# Substitutions in an antibody Fv directed at a bacterial mRNA interferase

The starting design is a 226-residue antibody Fv modelled against several strands and adjoining loops of a bacterial mRNA interferase. All structures and outcomes here are computed, so each verdict reflects a predicted interface and not a measured affinity.

Target sequence: MNLYSRGDVVLVDLSNGTPNSTSQFVSPAVVISSDTLNANLDTLIVCPIVDANGISESRIGATFLPQDVTGLGKNSIILSFQIRSIDRNRIIRRVGSLPALYMEQVQDGVSAALELH

Starting design: VH: QVQLVQSGAEVKKPGSSVKVSCKASGGTIYNYLLSWVRQAPGQGLEWMGGIFPLADFLNYAQKFQGRVTITADESTSTAYMELSSLRSEDTAVYYCAREDPKYKALAFWGQGTLVTVSS VL: DIQMTQSPSSLSASVGDRVTITCRASQSIDNDLNWYQQKPGKAPKLLIYAADSLQSGVPSRFSGSGSGTDFTLTISSLQPEDFATYYCQQSYEPPGTFGQGTKVEIK

Numbering is sequential along each chain. Heavy-chain CDR-H2 lays Phe52, Leu54, Ala55 and Phe57 over a hydrophobic patch that includes target Leu11, Val26, Ile92 and Val95, while heavy-chain Asp56 pairs with target Lys74. Heavy-chain Leu33, Glu99 and Lys104 surround target Arg93, and light-chain CDR-L3 runs along target Arg93 to Gly96.

## Light-chain E93D

Light-chain Glu93 forms a salt bridge with target Arg94 and rests against target Val95 and Gly96. With aspartate here, predicted affinity is lower than for the starting design. No reliable pose emerges, but because the charge is retained, shorter reach is a plausible cause.

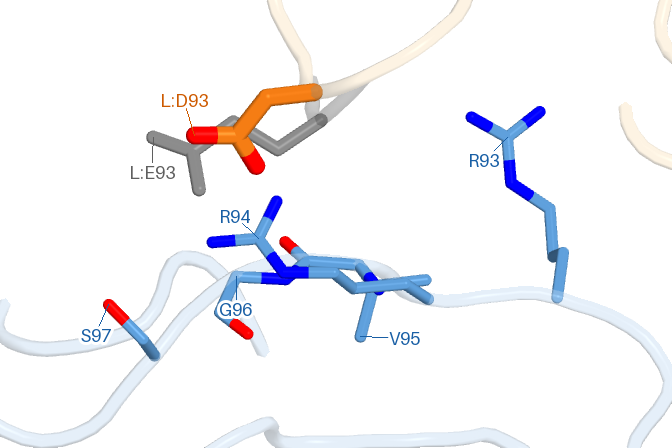
Light-chain E93D near target Arg94, Val95 and Gly96, with the old side chain gray, the new one orange and target residues blue. The close-ups each come from a single predicted structure, whose polar contacts are dashed; the text goes by what most predictions agree on, which may be fewer bonds.

## Heavy-chain L54H

Histidine replaces heavy-chain Leu54, which lies against target Gln24 and Val26. Predicted affinity is essentially unchanged, and leucine stays. His54 still touches Gln24 and hydrogen-bonds to its backbone, which may offset the lost hydrophobic contact with Val26. Light-chain Glu93 also loses contact with target Gly96.

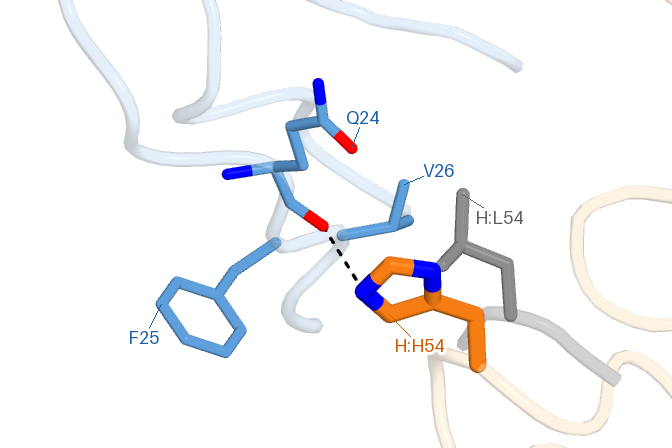
Heavy-chain L54H beside target Gln24, Phe25 and Val26.

## Heavy-chain A55Y

Heavy-chain Ala55, whose methyl group meets target Leu11 and Val26, becomes tyrosine. The predicted effect is negative. The variant cannot be placed with confidence, and the likely explanation is that a phenol ring needs more room than this site offers.

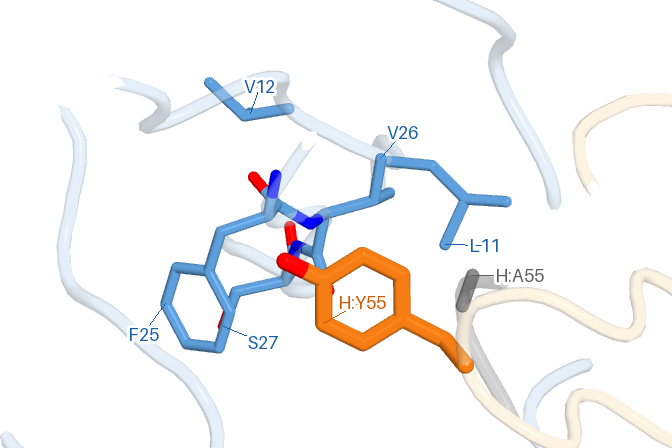
Heavy-chain A55Y laid onto the earlier design's pose, near target Leu11 and Val26.

## Heavy-chain L54Y

This variant puts tyrosine in place of heavy-chain Leu54, the neighbor of target Gln24 and Val26. Predicted affinity is lower, and the binding geometry is uncertain. Since histidine is tolerated, the difficulty may be tyrosine's greater size and not the presence of a ring.

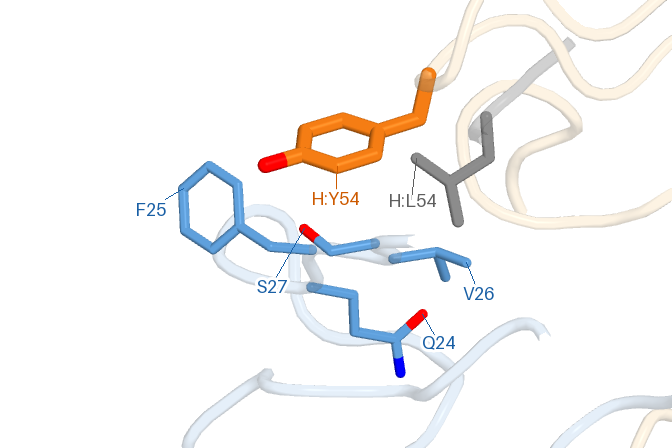
Heavy-chain L54Y with target Gln24 through Ser27.

## Heavy-chain E99I

In CDR-H3, heavy-chain Glu99 lies along target Arg93 and forms a salt bridge with it. Substituting isoleucine has a negative predicted effect. No dependable pose results, but a hydrocarbon side chain would presumably leave the arginine enclosed without its counter-charge.

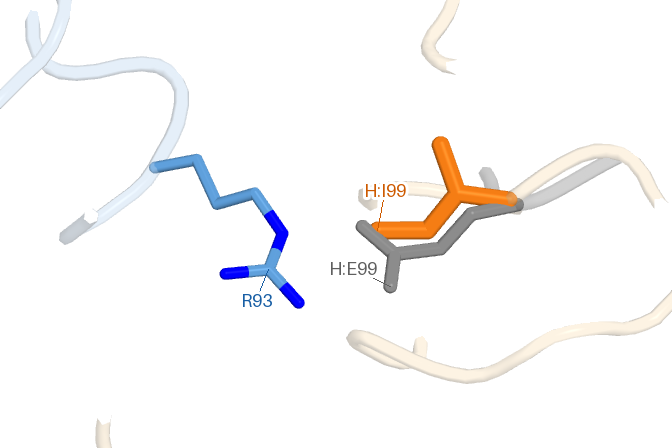
Heavy-chain E99I laid onto the earlier design's pose, beside target Arg93.

## Heavy-chain F57Y

Heavy-chain Phe57 contacts target Leu11, Leu72 and Val95, and tyrosine adds a hydroxyl to its ring. The variant has lower predicted affinity. Its contacts are unresolved, though the polar group may be hard to accommodate among these nonpolar residues in the starting arrangement.

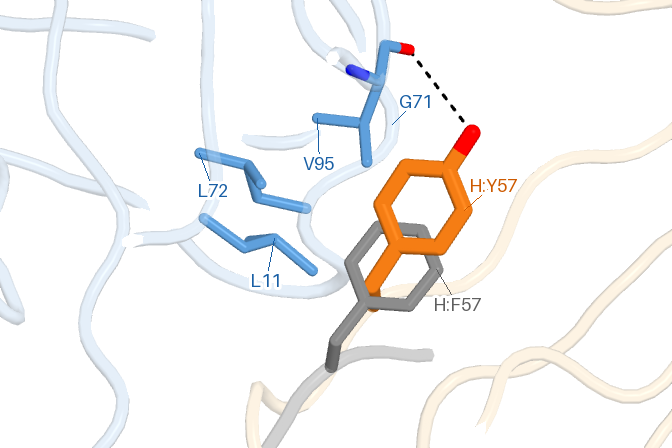
Heavy-chain F57Y among target Leu11, Leu72 and Val95.

## Heavy-chain F57Y with light-chain Y92L

Heavy-chain F57Y is now paired with leucine at light-chain Tyr92, which rests on target Arg94 and hydrogen-bonds to it through both backbone and side chain. The predicted effect is negative, so the starting design remains the best design so far. No trustworthy pose is available. Leucine cannot make the side-chain hydrogen bond, but its share of the loss is unclear because F57Y is unfavorable alone.

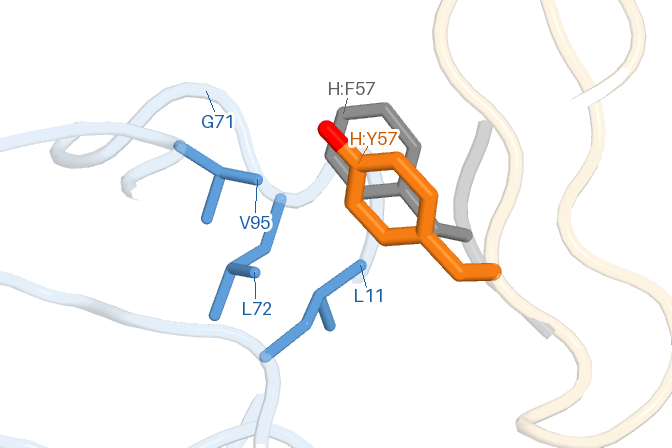
Heavy-chain F57Y in the paired variant, with target Leu11, Leu72 and Val95.

## Heavy-chain L33W

Heavy-chain Leu33 in CDR-H1 flanks target Arg93. When it becomes tryptophan, predicted affinity is lower. The complex is poorly defined, possibly because the large indole crowds the arginine and disturbs its pairing with heavy-chain Glu99.

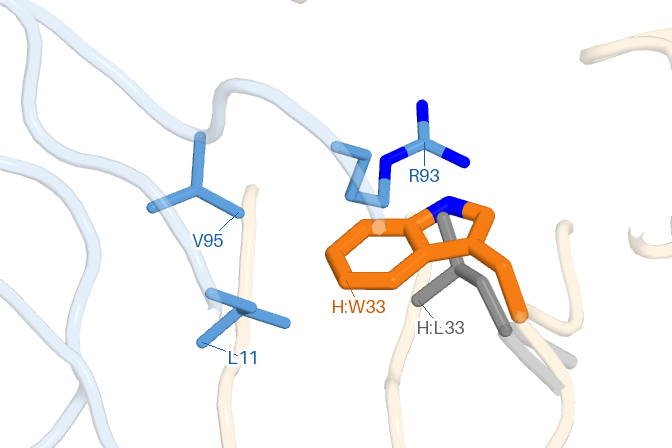
Heavy-chain L33W near target Leu11, Arg93 and Val95.

## Heavy-chain K104Q

Glutamine replaces heavy-chain Lys104, a CDR-H3 residue lying against target Arg93. The predicted effect is positive, and this variant becomes the best design so far. Gln104 keeps the Arg93 contact and adds a hydrogen bond to target Asn2. The neutral amide probably helps both through that bond and by removing a positive charge from beside the arginine.

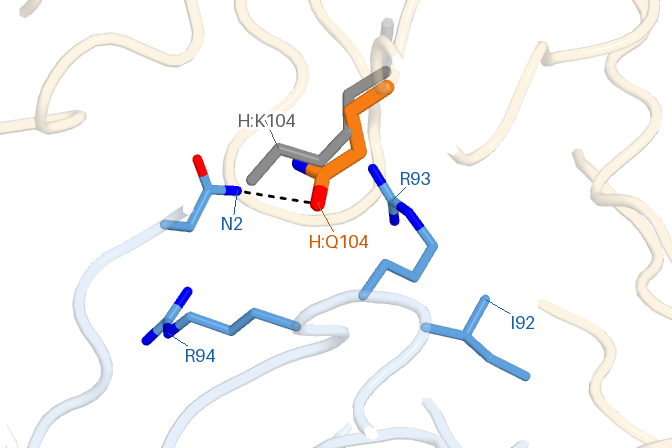
Heavy-chain K104Q with target Asn2, Arg93 and Arg94.

## Heavy-chain A55M and P101M

On the K104Q background, methionine replaces both heavy-chain Ala55, which contacts target Leu11 and Val26, and heavy-chain Pro101, which only grazes target Ile92. Predicted affinity is much lower, and neither substitution is kept. No convincing pose emerges. Crowding at position 55 would agree with the A55Y result, although the two substitutions cannot be separated.

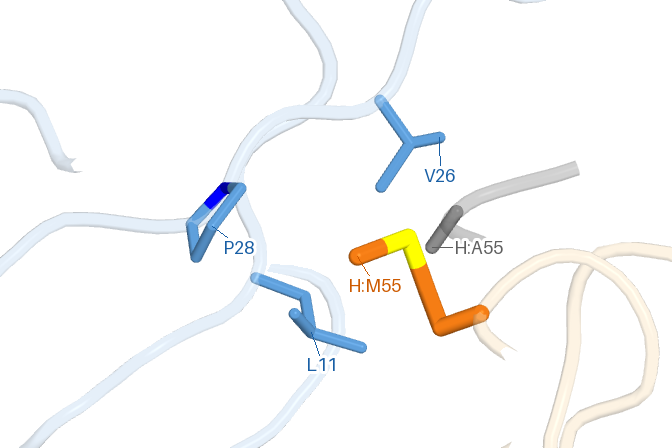
Heavy-chain A55M near target Leu11, Val26 and Pro28.

## Heavy-chain F57Y and P101R

Heavy-chain Phe57, now touching target Leu72 and Val95, becomes tyrosine, while heavy-chain Pro101, at the edge of target Ile92, becomes arginine. Predicted affinity is higher, and both substitutions join K104Q in the best design so far.

Arg101 forms a salt bridge with target Asp13, hydrogen-bonds to target Ser23 and lies against Ile92, whereas Tyr57 retains only Val95. The Fv shifts, bringing heavy-chain Leu54 against Ser23 and letting heavy-chain Gln104 rest on target Asn2 and hydrogen-bond to the target Arg94 backbone. Hydrogen bonds from heavy-chain Asn31 to target Gln24 and from light-chain Ser91 to target Arg93 are lost. The arginine's contacts and the earlier F57Y result suggest that P101R drives the gain, but it is not tested alone.

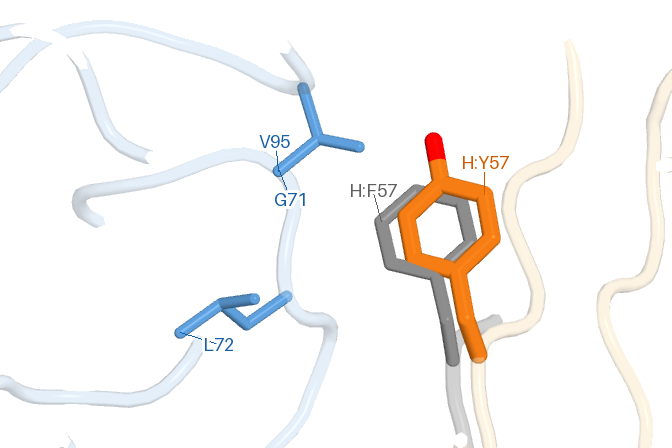
Heavy-chain F57Y with target Gly71, Leu72 and Val95.

## Heavy-chain N31D with light-chain E93N

In the shifted pose, heavy-chain Asn31 hydrogen-bonds to the backbone of target Ser21, and light-chain Glu93 makes only marginal contact with target Arg94. Changing them to aspartate and asparagine, respectively, has a negative predicted effect.

Asn93 hydrogen-bonds to Arg94 and the target Ser97 backbone, but Asp31 finds no stable partner. Heavy-chain Phe52 trades target Val26 for Arg93, heavy-chain Leu54 leaves target Ser23, and the salt bridge from heavy-chain Arg101 to target Asp13 disappears. These losses may outweigh the new bonds, though neither substitution can be singled out.

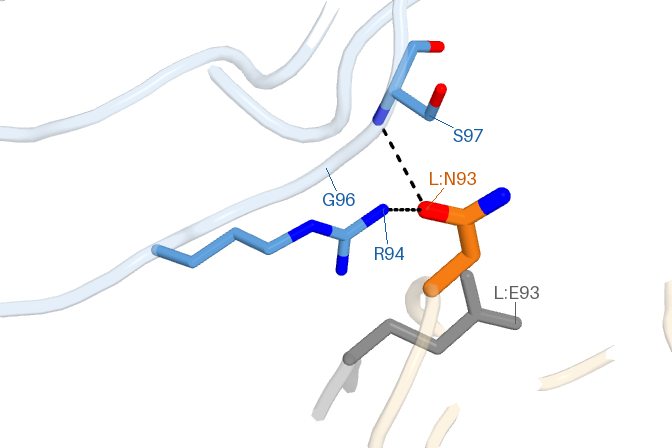
Light-chain E93N beside target Arg94, Gly96 and Ser97.

## Light-chain Y92I

Isoleucine replaces light-chain Tyr92, which lies against target Arg94 and holds it with a backbone hydrogen bond. Predicted affinity is lower than for the best design so far. Ile92 preserves both interactions, so the local contacts do not explain the result. The cost may be indirect, as heavy-chain Leu54 and Arg101 lose target Ser23 and heavy-chain Gln104 no longer rests against target Asn2.

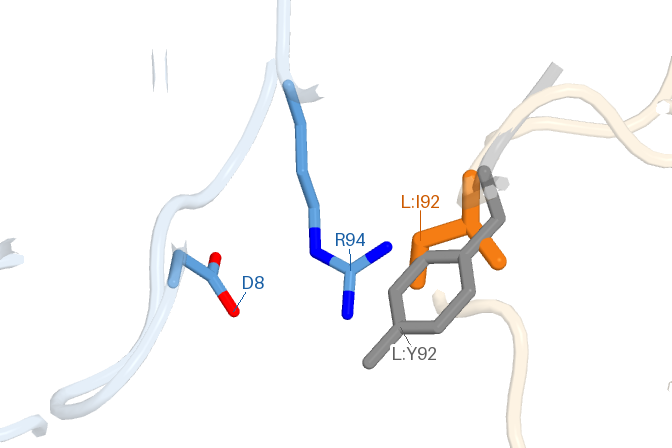
Light-chain Y92I with target Asp8 and Arg94.

## Heavy-chain Y57R with light-chain Y92F

Heavy-chain Tyr57, in contact with target Val95, becomes arginine, and light-chain Tyr92, alongside target Arg94, becomes phenylalanine. The predicted effect is strongly negative, and both tyrosines stay. The pose is too uncertain to assign contacts. A positive charge on the hydrophobic patch near target Lys74 is a plausible cause, but losing the Tyr92 hydroxyl may also contribute.

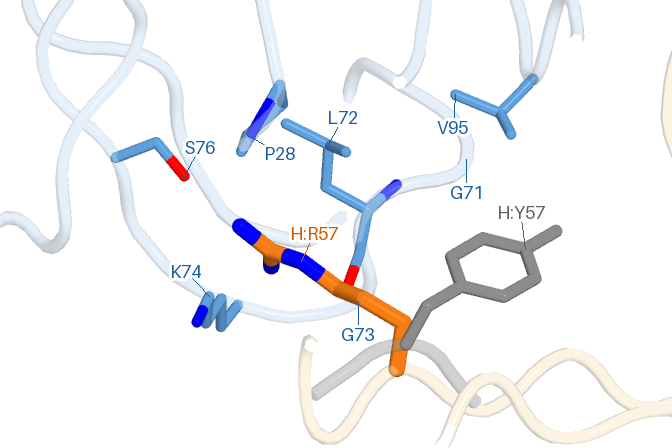
Heavy-chain Y57R laid onto the earlier design's pose, near target Leu72, Lys74 and Val95.

## Light-chain D30R

Light-chain Asp30 in CDR-L1 only brushes target Leu3 and Ser5. With arginine in its place, predicted affinity is higher, and the substitution is carried forward. Arg30 hydrogen-bonds to Ser5 and forms a salt bridge with target Asp8. Its length and reversed charge appear to suit this acidic spot well enough to outweigh the nearby like charge of target Arg94.

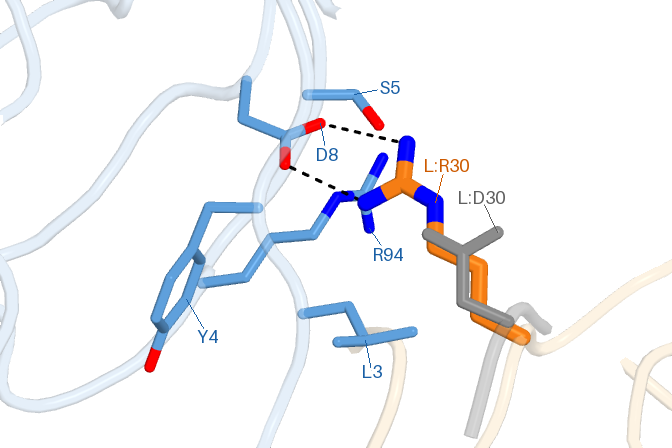
Light-chain D30R near target Ser5, Asp8 and Arg94.

## Heavy-chain K102N

Heavy-chain Lys102 in CDR-H3 has no persistent contact with the target and is changed to asparagine. The predicted effect is neutral, and lysine is retained. Asn102 also lacks a partner, which probably explains why the exchange matters so little.

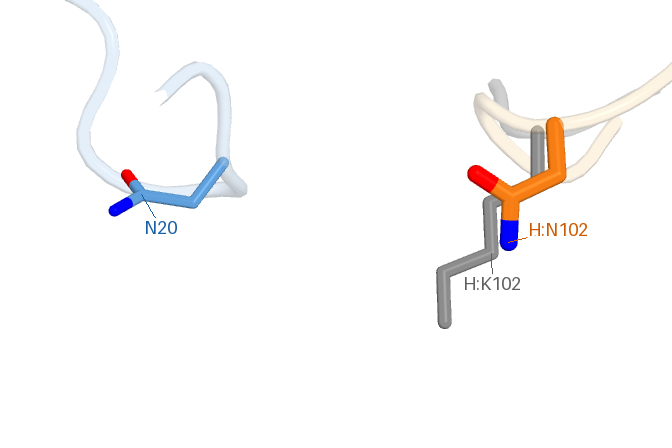
Heavy-chain K102N with target Asn20.

## The final design and what the predictions favor

The best design overall carries heavy-chain F57Y, P101R and K104Q with light-chain D30R. Its predicted affinity is much higher than that of the starting design, and its interface is modelled with confidence.

Final design: VH: QVQLVQSGAEVKKPGSSVKVSCKASGGTIYNYLLSWVRQAPGQGLEWMGGIFPLADYLNYAQKFQGRVTITADESTSTAYMELSSLRSEDTAVYYCAREDRKYQALAFWGQGTLVTVSS VL: DIQMTQSPSSLSASVGDRVTITCRASQSIRNDLNWYQQKPGKAPKLLIYAADSLQSGVPSRFSGSGSGTDFTLTISSLQPEDFATYYCQQSYEPPGTFGQGTKVEIK

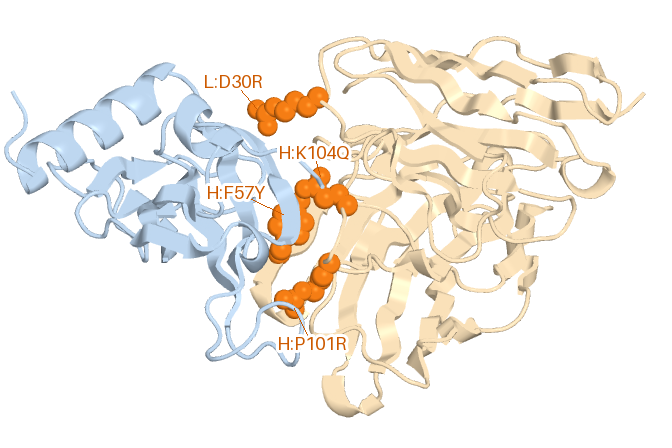
The whole final complex, with the target pale blue, the binder pale orange and side chains that differ from the start as orange spheres.

The predictions favor a closely fitted hydrophobic CDR-H2, with heavy-chain Phe52, Leu54 and a small Ala55 covering the patch around target Leu11 and Val26. Heavy-chain position 57 suits an aromatic ring against target Val95, although tyrosine is favorable only in company with P101R. Target Arg93 is best served by heavy-chain Leu33, acidic Glu99 and neutral Gln104, and target Arg94 by light-chain Tyr92 and the full reach of Glu93.

Around this center, the favored design matches charges: heavy-chain Asp56 with target Lys74, heavy-chain Arg101 with target Asp13, and light-chain Arg30 with target Asp8. Both arginines occupy positions that previously made only slight contact. The predictions argue against much bulkier side chains at heavy-chain 33, 54 and 55, a nonpolar residue at heavy-chain 99, aliphatic replacements for light-chain Tyr92, a shorter acid at light-chain 93 and, less certainly, a positive charge at heavy-chain 57.